# Shaping a nanobody against translationally controlled tumor protein

The target is a metazoan homolog of translationally controlled tumor protein. Its binding site is a helical surface where lysines and glutamines lie among nonpolar side chains.

Target sequence: MKIYKDLLTGDEMFTDSYPMKLVDDCIYEVTGKHVTRKVGDIVLAGANPSAEEADEGTEDAAESGVDIVLNQRLSEIGFLQDKKQFQGWLKDYMKLLSKKLEEQSPDKVADFKKRIQPAVVKLMQRHGDFQFFTGESMNAAEGMVAMCEYRNIGGVDTPIMSFFKDGLIEEKV

Starting nanobody: QLQLVESGGGLVQAGGSMRLSCAASRNVFLYGMGWHRQAPGKQRELVAKIFFELTDYADSVKGRFTISRDNTKNTVYLQMNSLKVEDTAVYYCAAEDILSGRTYWGQGTQVTVSS

Here is the predicted structure of the unmutated complex.
């Protein structure tokens, strides 16, 4: 199993247990499911899409949301819904990431700069479609922000979470 | 390797308007673009900057100057309204590559505001 960690913070962002694809050689698109479950129960990939309708009126602690968010303990950030705040975050993140890549993999920086530009253009065009999440450390100032949108797949509104490939490090466990 | 060319400067009467242009030699999408000015005997100062739709202005020009960009032409503009004699300076275009932190400068264009 591979764990994809934030290069800058070390937070676990997702694993290869989710369906995923690489878009524009820059963005991992990771497919999630909306779930409702008891706190502490394990909900694995393949949970029923209708699980969000469960557990009305339960007295036990329950959680609902995107499985990736719950499993990886990601936290939603409301202030990035403002487009100018998102642009400010993006400017700072690109500076931090570029600096880190220059230090660790200087031979890859030119390629990163070429690939990231068109990917960022596409993300900016869809900014209004996203909800935004930090890793478990809740460090948006120095870390990646995941972007969640919904797509209709096979008649089901499906959460798709986007992560910057070059901001991730893989760990085999 | 990035070149910036300013144009649009000249002589204008106080209260008038003028628009400066800065043409970039290549795509500046991931650059923080800006205008600075330097009056005789003074230090160069920031006038306005833009990154995507995020703008910022010096207090002395807020409400009178507007920075904008046209990505199809790789061009950044400074619209200057209600010009004052104190706005007389050489105006420089600047581009900061947000990935490297390097700043590129144009040669400057003179703006003279007469009373």
């Amino acid at each position: 199993m591979k764990i994809y960690k934030d290069l800058l913070t070390g937070d676990e962002m997702f694993t290869d247990s989710y369906p995923m694809k690489l878009v524009d050689d820059c963005i991992y698109e990771v497919t999630g499911k909306h779930v409702t479950r008891k706190v502490g129960d394990i909900v694995l990939a393949g949970a029923n899409p209708s699980a969000e309708e469960a557990d009305e009126g339960t007295e036990d602690a329950a959680e609902s949301g995107v499985d990736i968010v719950l499993n990886q303990r990601l936290s939603e950030i409301g202030f990035l819904q403002d487009k100018k705040q998102f642009q400010g975050w993006l400017k700072d993140y690109m500076k931090l990431l570029s600096k880190k890549l220059e230090e660790q993999s200087p031979d890859k920086v030119a390629d990163f700069k070429k690939r990231i530009q068109p990917a960022v253009v596409k993300l900016m065009q869809r900014h209004g479609d996203f909800q935004f999440f930090t890793g478990e450390s809740m460090n948006a100032a120095e870390g990646m922000v995941a972007m969640c949108e919904y797509r209709n797949i096979g008649g089901v509104d499906t959460p798709i979470m986007s992560f910057f490939k070059d901001g991730l490090i893989e760990e085999k466990v | 390797q990035l070149q910036l060319v300013e144009s649009g400067g000249g002589l204008v009467q106080a209260g008038g308007s003028m628009r400066l242009s800065c043409a970039a030699s290549r795509n500046v999408f991931l650059y923080g673009m800006g205008w600075h000015r330097q009056a005789p005997g003074k230090q160069r100062e920031l006038v306005a900057k833009i990154f995507f739709e995020l703008t910022d202005y010096a207090d002395s020009v807020k409400g009178r100057f507007t920075i904008s960009r046209d990505n199809t032409k790789n061009t950044v503009y400074l619209q200057m309204n209600s010009l004052k004699v104190e706005d007389t300076a050489v105006y420089y275009c600047a581009a900061e590559d947000i990935l490297s932190g390097r700043t590129y400068w144009g040669q400057g264009t003179q703006v003279t505001v007469s009373s």

Residues are numbered sequentially along each chain, not by an antibody scheme. Every structure and change in binding here is computed rather than measured.

At the start, the binder's CDR1 loop meets target Q117, V120 and V121. CDR2 touches target K83, Q87, K91 and M124, while CDR3 reaches target K91, M94, K95, S98 and K113. All substitutions are in the binder, and each variant is compared with the parent sequence, meaning the best design so far.

## N27Y and F52M

Do N27Y and F52M make a better predicted binder? Yes, a far better one.

In CDR1, tyrosine replaces a hydrogen bond to target Q117 with packing against that residue. In CDR2, methionine keeps phenylalanine's contacts with target Q87 and M124. Binder L30 also gains a backbone hydrogen bond to target Q117, while binder L54 loses one to target Q87. Neither substitution can be credited alone, and both enter the parent sequence.

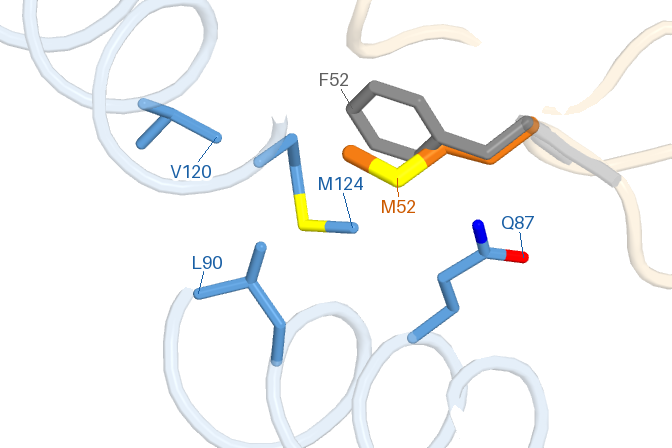
F52M is shown with the old side chain in gray, the new one in orange, and target Q87, L90, V120 and M124 in blue. These views use one predicted model apiece and draw its polar contacts as dashes; the text counts only contacts that most of the models share.

## L30H and L54K

Are L30H and L54K harmful or helpful to the modelled complex? Very harmful.

Binder L30 in CDR1 rests against target Q117, and binder L54 in CDR2 against target K84 and Q87. With both leucines replaced by polar residues, the nanobody cannot be placed reliably, so there are no new contacts to interpret. The parent sequence stays.

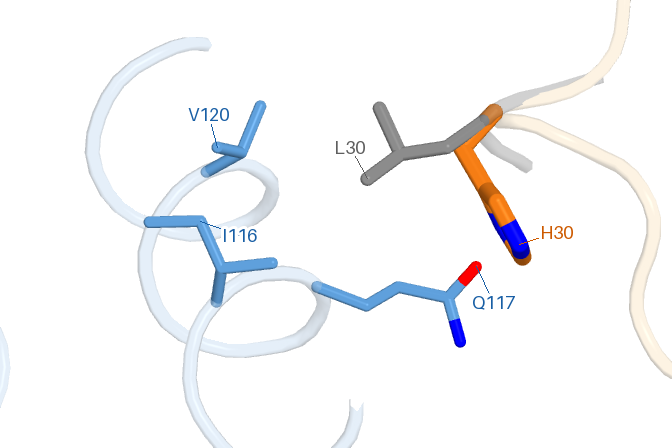
L30H is overlaid on the parent's pose beside target I116, Q117 and V120.

## F29I

True or false: F29I is predicted to favor binding? True.

Isoleucine keeps this CDR1 position against target Q117, V120 and V121, though it no longer reaches M124. Binder L30 gains contact with target M94 and V120, while binder Y27 leaves target Q117. The smaller side chain may let its neighbor settle onto the nonpolar patch. F29I is carried forward.

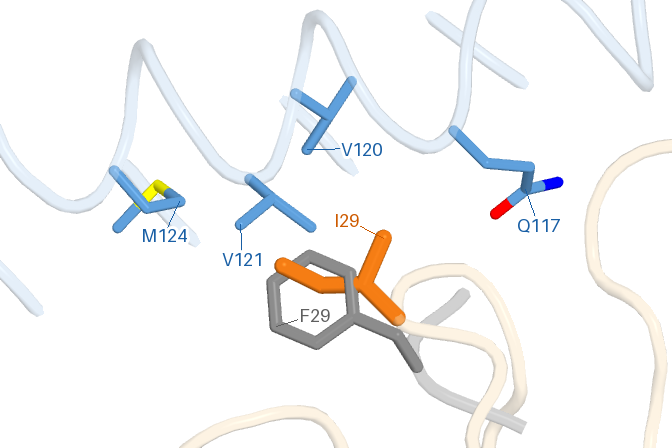
F29I is shown with target Q117, V120, V121 and M124.

## I29L and I98T

Is the I29L and I98T variant a predicted improvement? No, it is a large step backward.

Leucine holds target V120 and V121 but loses Q117, and binder L30 loses target M94 and V120. In CDR3, threonine still touches target K91 and K95, with less nonpolar surface than isoleucine. Poorer packing in either loop could be responsible, and neither substitution is kept.

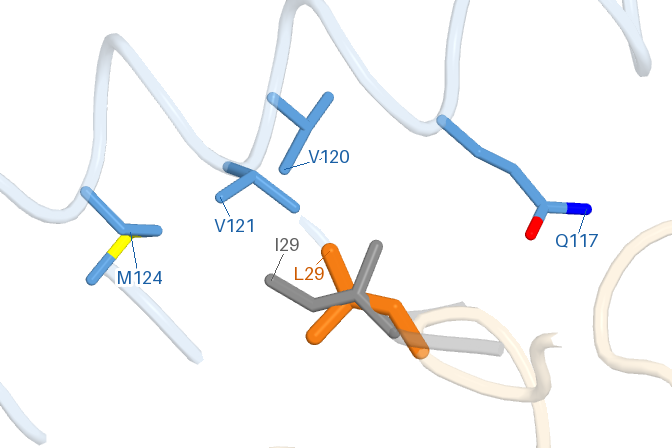
I29L appears beside target Q117, V120, V121 and M124.

## L30F and L54G

With L30F and L54G, would the binder be expected to hold on more firmly? No, much less firmly.

In the parent sequence, L30 fits against target M94, Q117 and V120, and binder L54 against target K84 and Q87. The variant has no dependable pose. Phenylalanine may crowd the first site, and glycine removes the side chain from the second, but their effects cannot be separated. Both leucines stay.

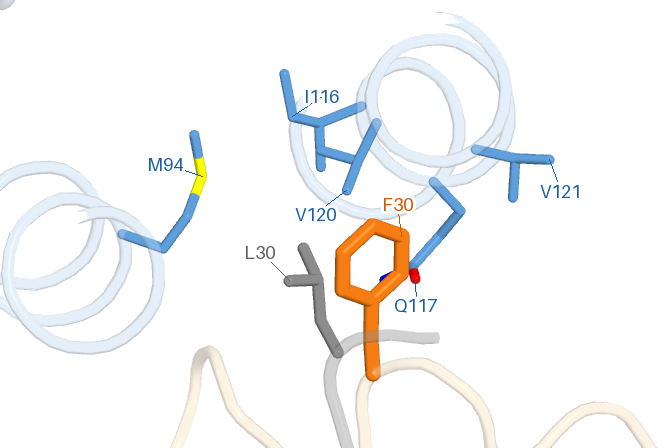
L30F is overlaid on the parent's pose near target M94, I116, Q117, V120 and V121.

## I98L and L99I

Do I98L and L99I improve predicted binding? No, they make it far worse.

Binder position 98 still touches target K91 and K95. Binder position 99 keeps target M94 and K113 and gains F112, but loses both its packing and its backbone hydrogen bond with target S98. That loss may matter, and a new salt bridge from binder D97 to target K113 does not rescue the variant. The swap is dropped.

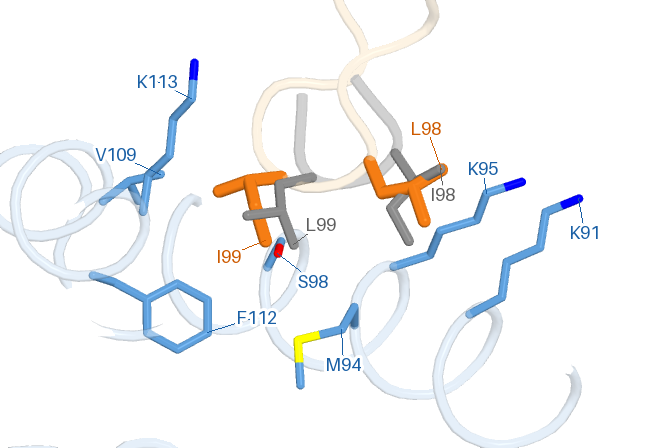
I98L and L99I are shown with target K91, M94, K95, S98, F112 and K113.

## F51E

Is F51E harmful or helpful to the computed complex? Strongly harmful.

Glutamate keeps this CDR2 position against target K91, adding a salt bridge to it and a backbone hydrogen bond to target Q87. Binder M52 gains contacts too, but binder I29, L30 and E53 lose packing with target V120, M94 and K83, respectively. The aromatic ring seems to support the overall fit better than a charge pair does, so F51 remains.

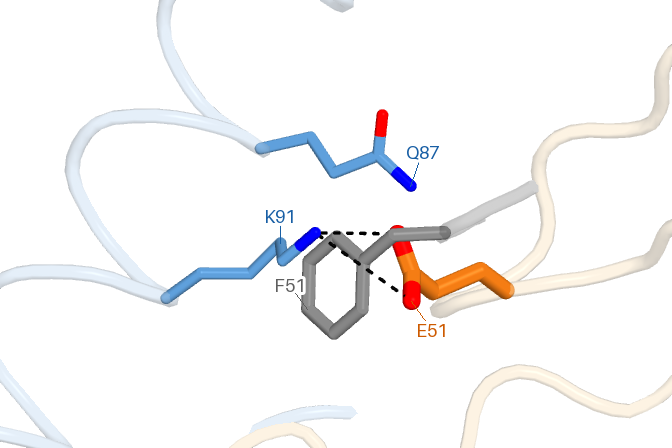
F51E appears with target Q87 and K91.

## I29L and M52F

True or false: I29L with M52F would favor binding in the model? False; the pair strongly disfavors it.

Leucine retains target V121 but loses Q117 and V120, and binder L30 loses target M94. Phenylalanine touches target Q87 and M124, as methionine does. Gains elsewhere, including a salt bridge from binder E96 to target K95, do not compensate. Both I29L variants lose CDR1 contacts, which casts suspicion on leucine without isolating it. The parent sequence is unchanged.

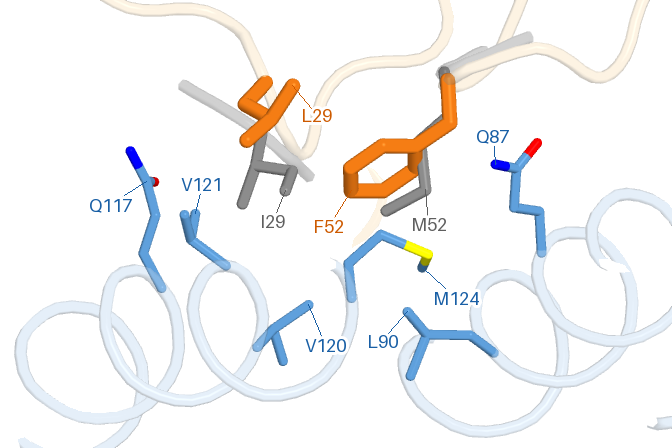
I29L and M52F are shown among target Q87, L90, Q117, V120, V121 and M124.

## I98D

Is I98D a predicted improvement over the parent sequence? No, it is a major setback.

Binder I98 lies against target K91 and K95, so an acid might seem suitable, yet the variant yields no trustworthy pose. Lysine has a long hydrocarbon stem, which a short, charged aspartate probably covers poorly. Isoleucine stays.

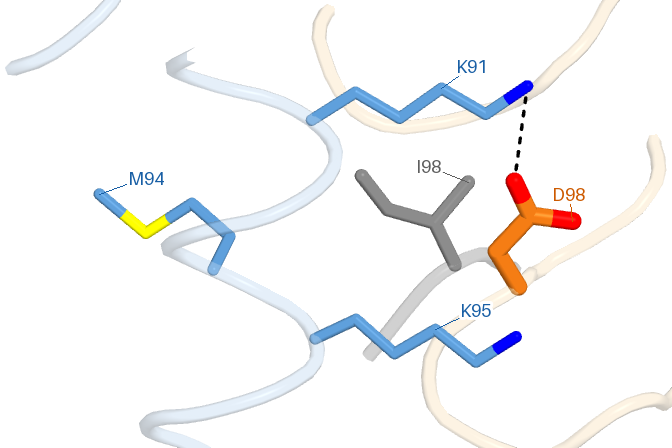
I98D appears beside target K91, M94 and K95.

## I29F and L99V

Would I29F and L99V give a firmer predicted grip? No, a far weaker one.

The parent's I29 touches target Q117, V120 and V121, and its L99 touches target M94, S98 and K113. The variant's placement is uncertain. I29F reverses an earlier gain, and valine may be too short to fill leucine's space, though its share of the loss is unknown. Neither is adopted.

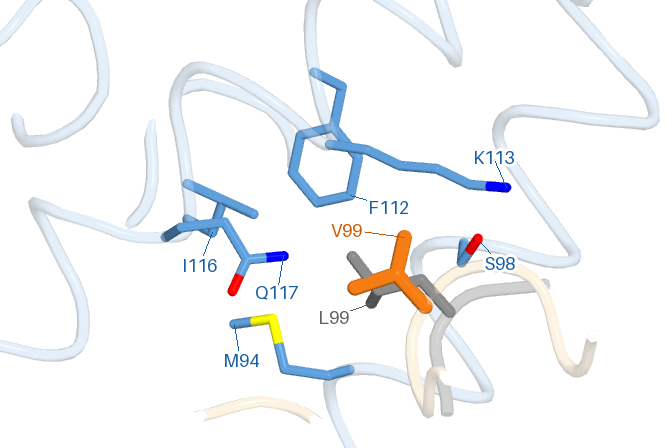
L99V is overlaid on the parent's pose among target M94, S98, F112, K113, I116 and Q117.

## E53K and L54Q

Do E53K and L54Q make a better binder in the model? No, a much worse one.

Binder E53 forms a salt bridge with target K83 and a backbone hydrogen bond with Q87, while binder L54 touches target K84 and Q87. No reliable pose emerges for the variant. Reversing a charge beside these lysines plausibly causes repulsion, but losing the leucine may also contribute. The parent sequence stands.

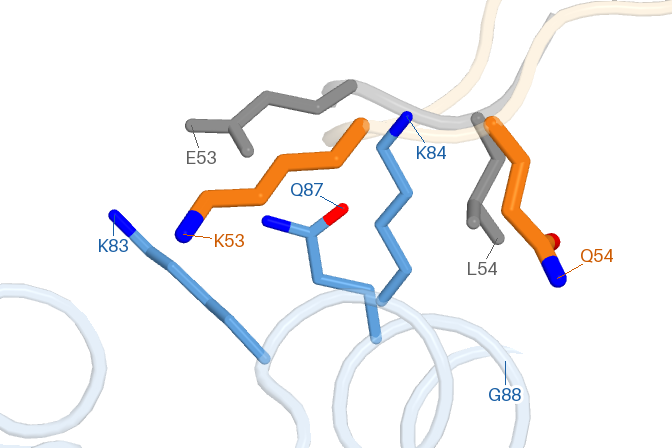
E53K and L54Q are overlaid on the parent's pose near target K83, K84, Q87 and G88.

## L54K

Is L54K alone predicted to harm or help the complex? It harms it greatly.

Leucine's contacts with target K84 and Q87 disappear, and lysine finds no stable partner, perhaps because K84 repels it. Binder Y27 gains contacts, but binder I98 loses target K95 and binder L99 loses its hydrogen bond to target S98. This substitution could be enough to explain the earlier result with L30H, and it is discarded.

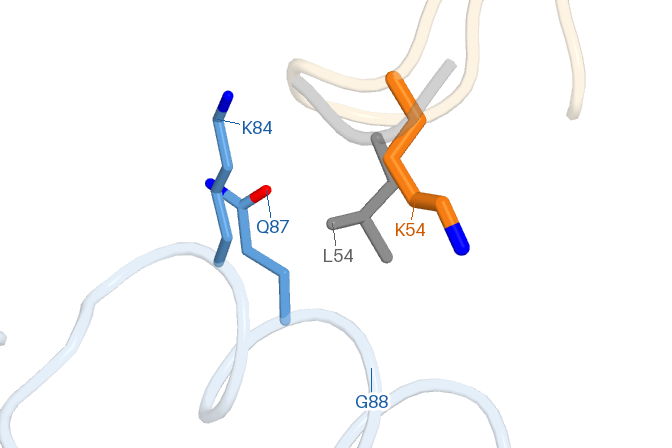
L54K is shown with target K84, Q87 and G88.

## S100Y

True or false: S100Y is expected to favor binding? False; it disfavors it.

Serine at this CDR3 position only grazes target K113, whereas tyrosine lies against target V109 and K113. The added contacts do not explain the decline. Serine is retained.

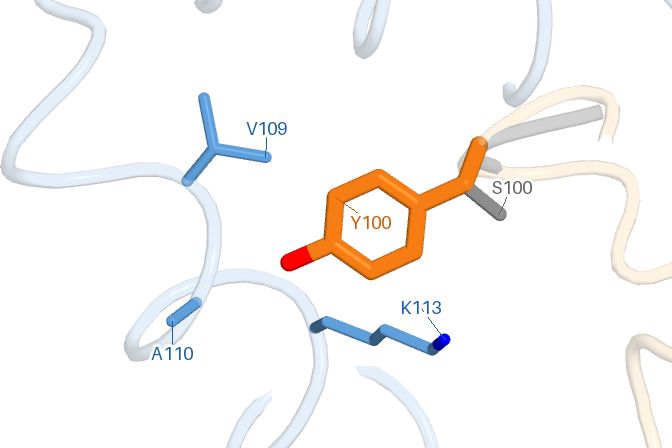
S100Y appears beside target V109, A110 and K113.

## V28Q and G32E

Is the V28Q and G32E variant an improvement in predicted binding? Yes, it is.

In CDR1, position 28 only brushes target Q117 before and after. Binder G32 has no consistent contact, but glutamate there forms a salt bridge with target K91. Binder F51 and L54 gain packing and a backbone hydrogen bond, respectively, with target Q87, although L54 leaves target K84. The salt bridge is a plausible cause, but neither substitution is tested alone. Both join the parent sequence.

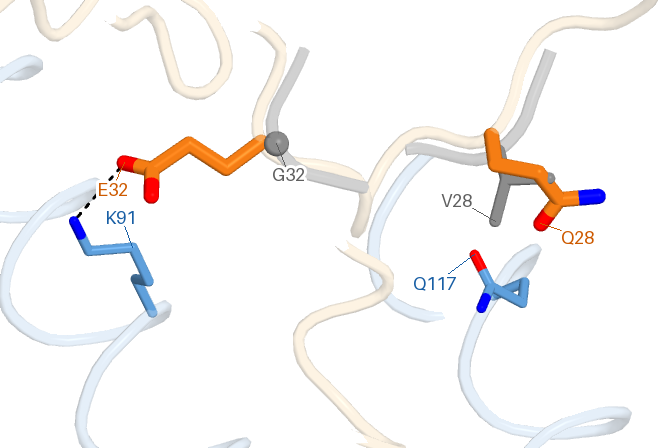
V28Q and G32E are shown with target K91 and Q117.

## M52N and E53Y

With M52N and E53Y, would the modelled binder hold on more firmly? No, far less firmly.

Asparagine still touches target M124 and trades packing against Q87 for a hydrogen bond. Tyrosine touches target K83 and Q87 but lacks the salt bridge to K83, and binder positions 53 and 54 lose their backbone hydrogen bonds to target Q87. Those losses, or the missing nonpolar bulk of methionine, may account for the result. Neither substitution is kept.

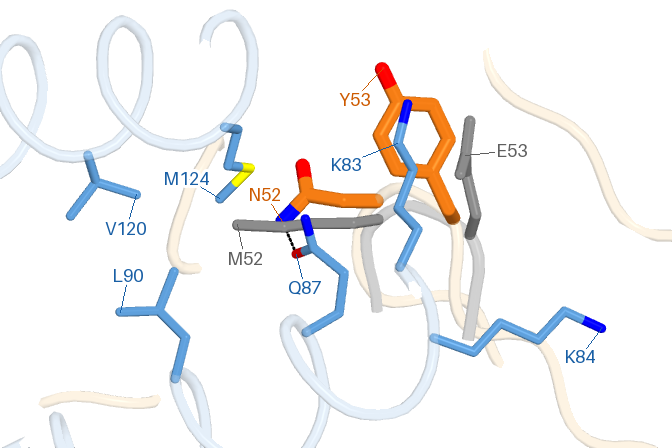
M52N and E53Y appear among target K83, K84, Q87, L90, V120 and M124.

## I98E

Does I98E make a better predicted binder? No, a worse one.

Glutamate preserves contact with target K91 and K95, and both it and binder E96 gain salt bridges to target K95. Its extra length may explain why the setback is milder than with aspartate, but the charge pairs apparently cannot replace isoleucine's nonpolar surface. I98 stays.

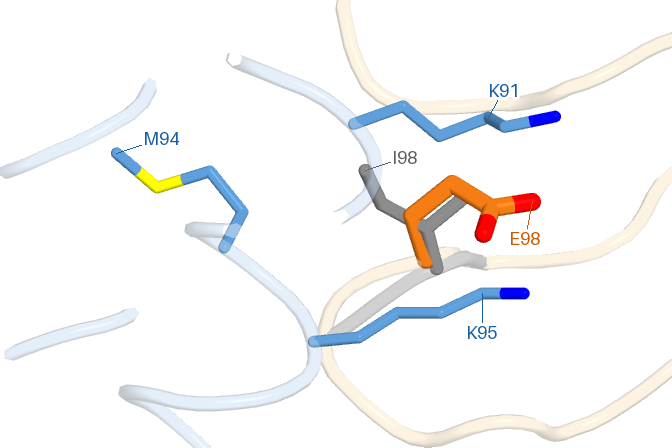
I98E is shown with target K91, M94 and K95.

## I29V and F51L

Are I29V and F51L harmful or helpful to the predicted complex? Very harmful.

Valine keeps target V120 and V121 and adds Q117. Leucine keeps target K91 but loses Q87, and binder L54 loses its backbone hydrogen bond to that glutamine. Trimming both side chains may loosen the fit, though neither can be blamed alone. The parent sequence is retained.

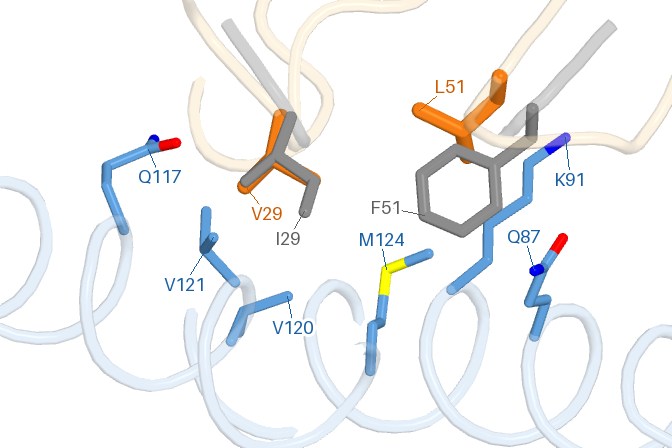
I29V and F51L appear with target Q87, K91, Q117, V120, V121 and M124.

## The final design and what the target favors

The best design carries N27Y, V28Q, F29I, G32E and F52M. It is predicted to bind far better than the starting nanobody, and its interface is modelled with confidence.

Final sequence: QLQLVESGGGLVQAGGSMRLSCAASRYQILYEMGWHRQAPGKQRELVAKIFMELTDYADSVKGRFTISRDNTKNTVYLQMNSLKVEDTAVYYCAAEDILSGRTYWGQGTQVTVSS

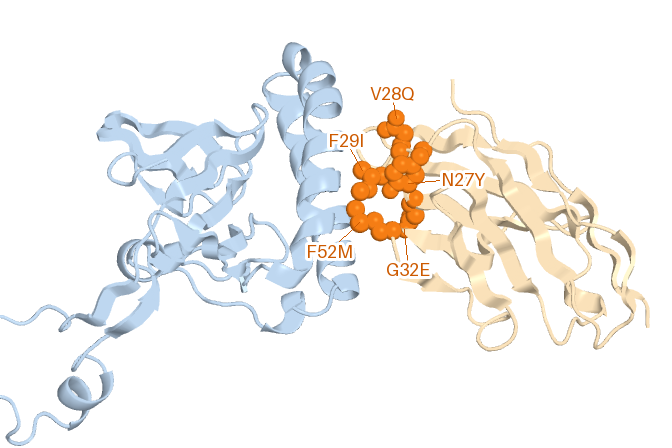
The final complex shows the target in pale blue and the binder in pale orange, with side chains that differ from the start as orange spheres.

The predictions favor closely fitted nonpolar side chains. Binder I29 and L30 cover the patch formed by target M94, V120 and V121, binder M52 meets target Q87 and M124, and binder L99 sits against target M94, S98 and K113. Even near the target's lysines, they favor a binder with an aromatic ring at 51, leucine at 54 and isoleucine at 98.

Acids suit particular places: the best design pairs binder E32 with target K91, and binder E53 with target K83. It also has backbone hydrogen bonds from binder E53 and L54 to target Q87, and from binder L99 to target S98.

The predictions argue against adding lysine near target K83 and K84, or placing acids at binder positions 51 and 98. Close chemical relatives of binder I29, F51, I98 and L99 also fare poorly, although that evidence comes from paired substitutions. On this surface, an added contact or salt bridge does not by itself signal better predicted binding.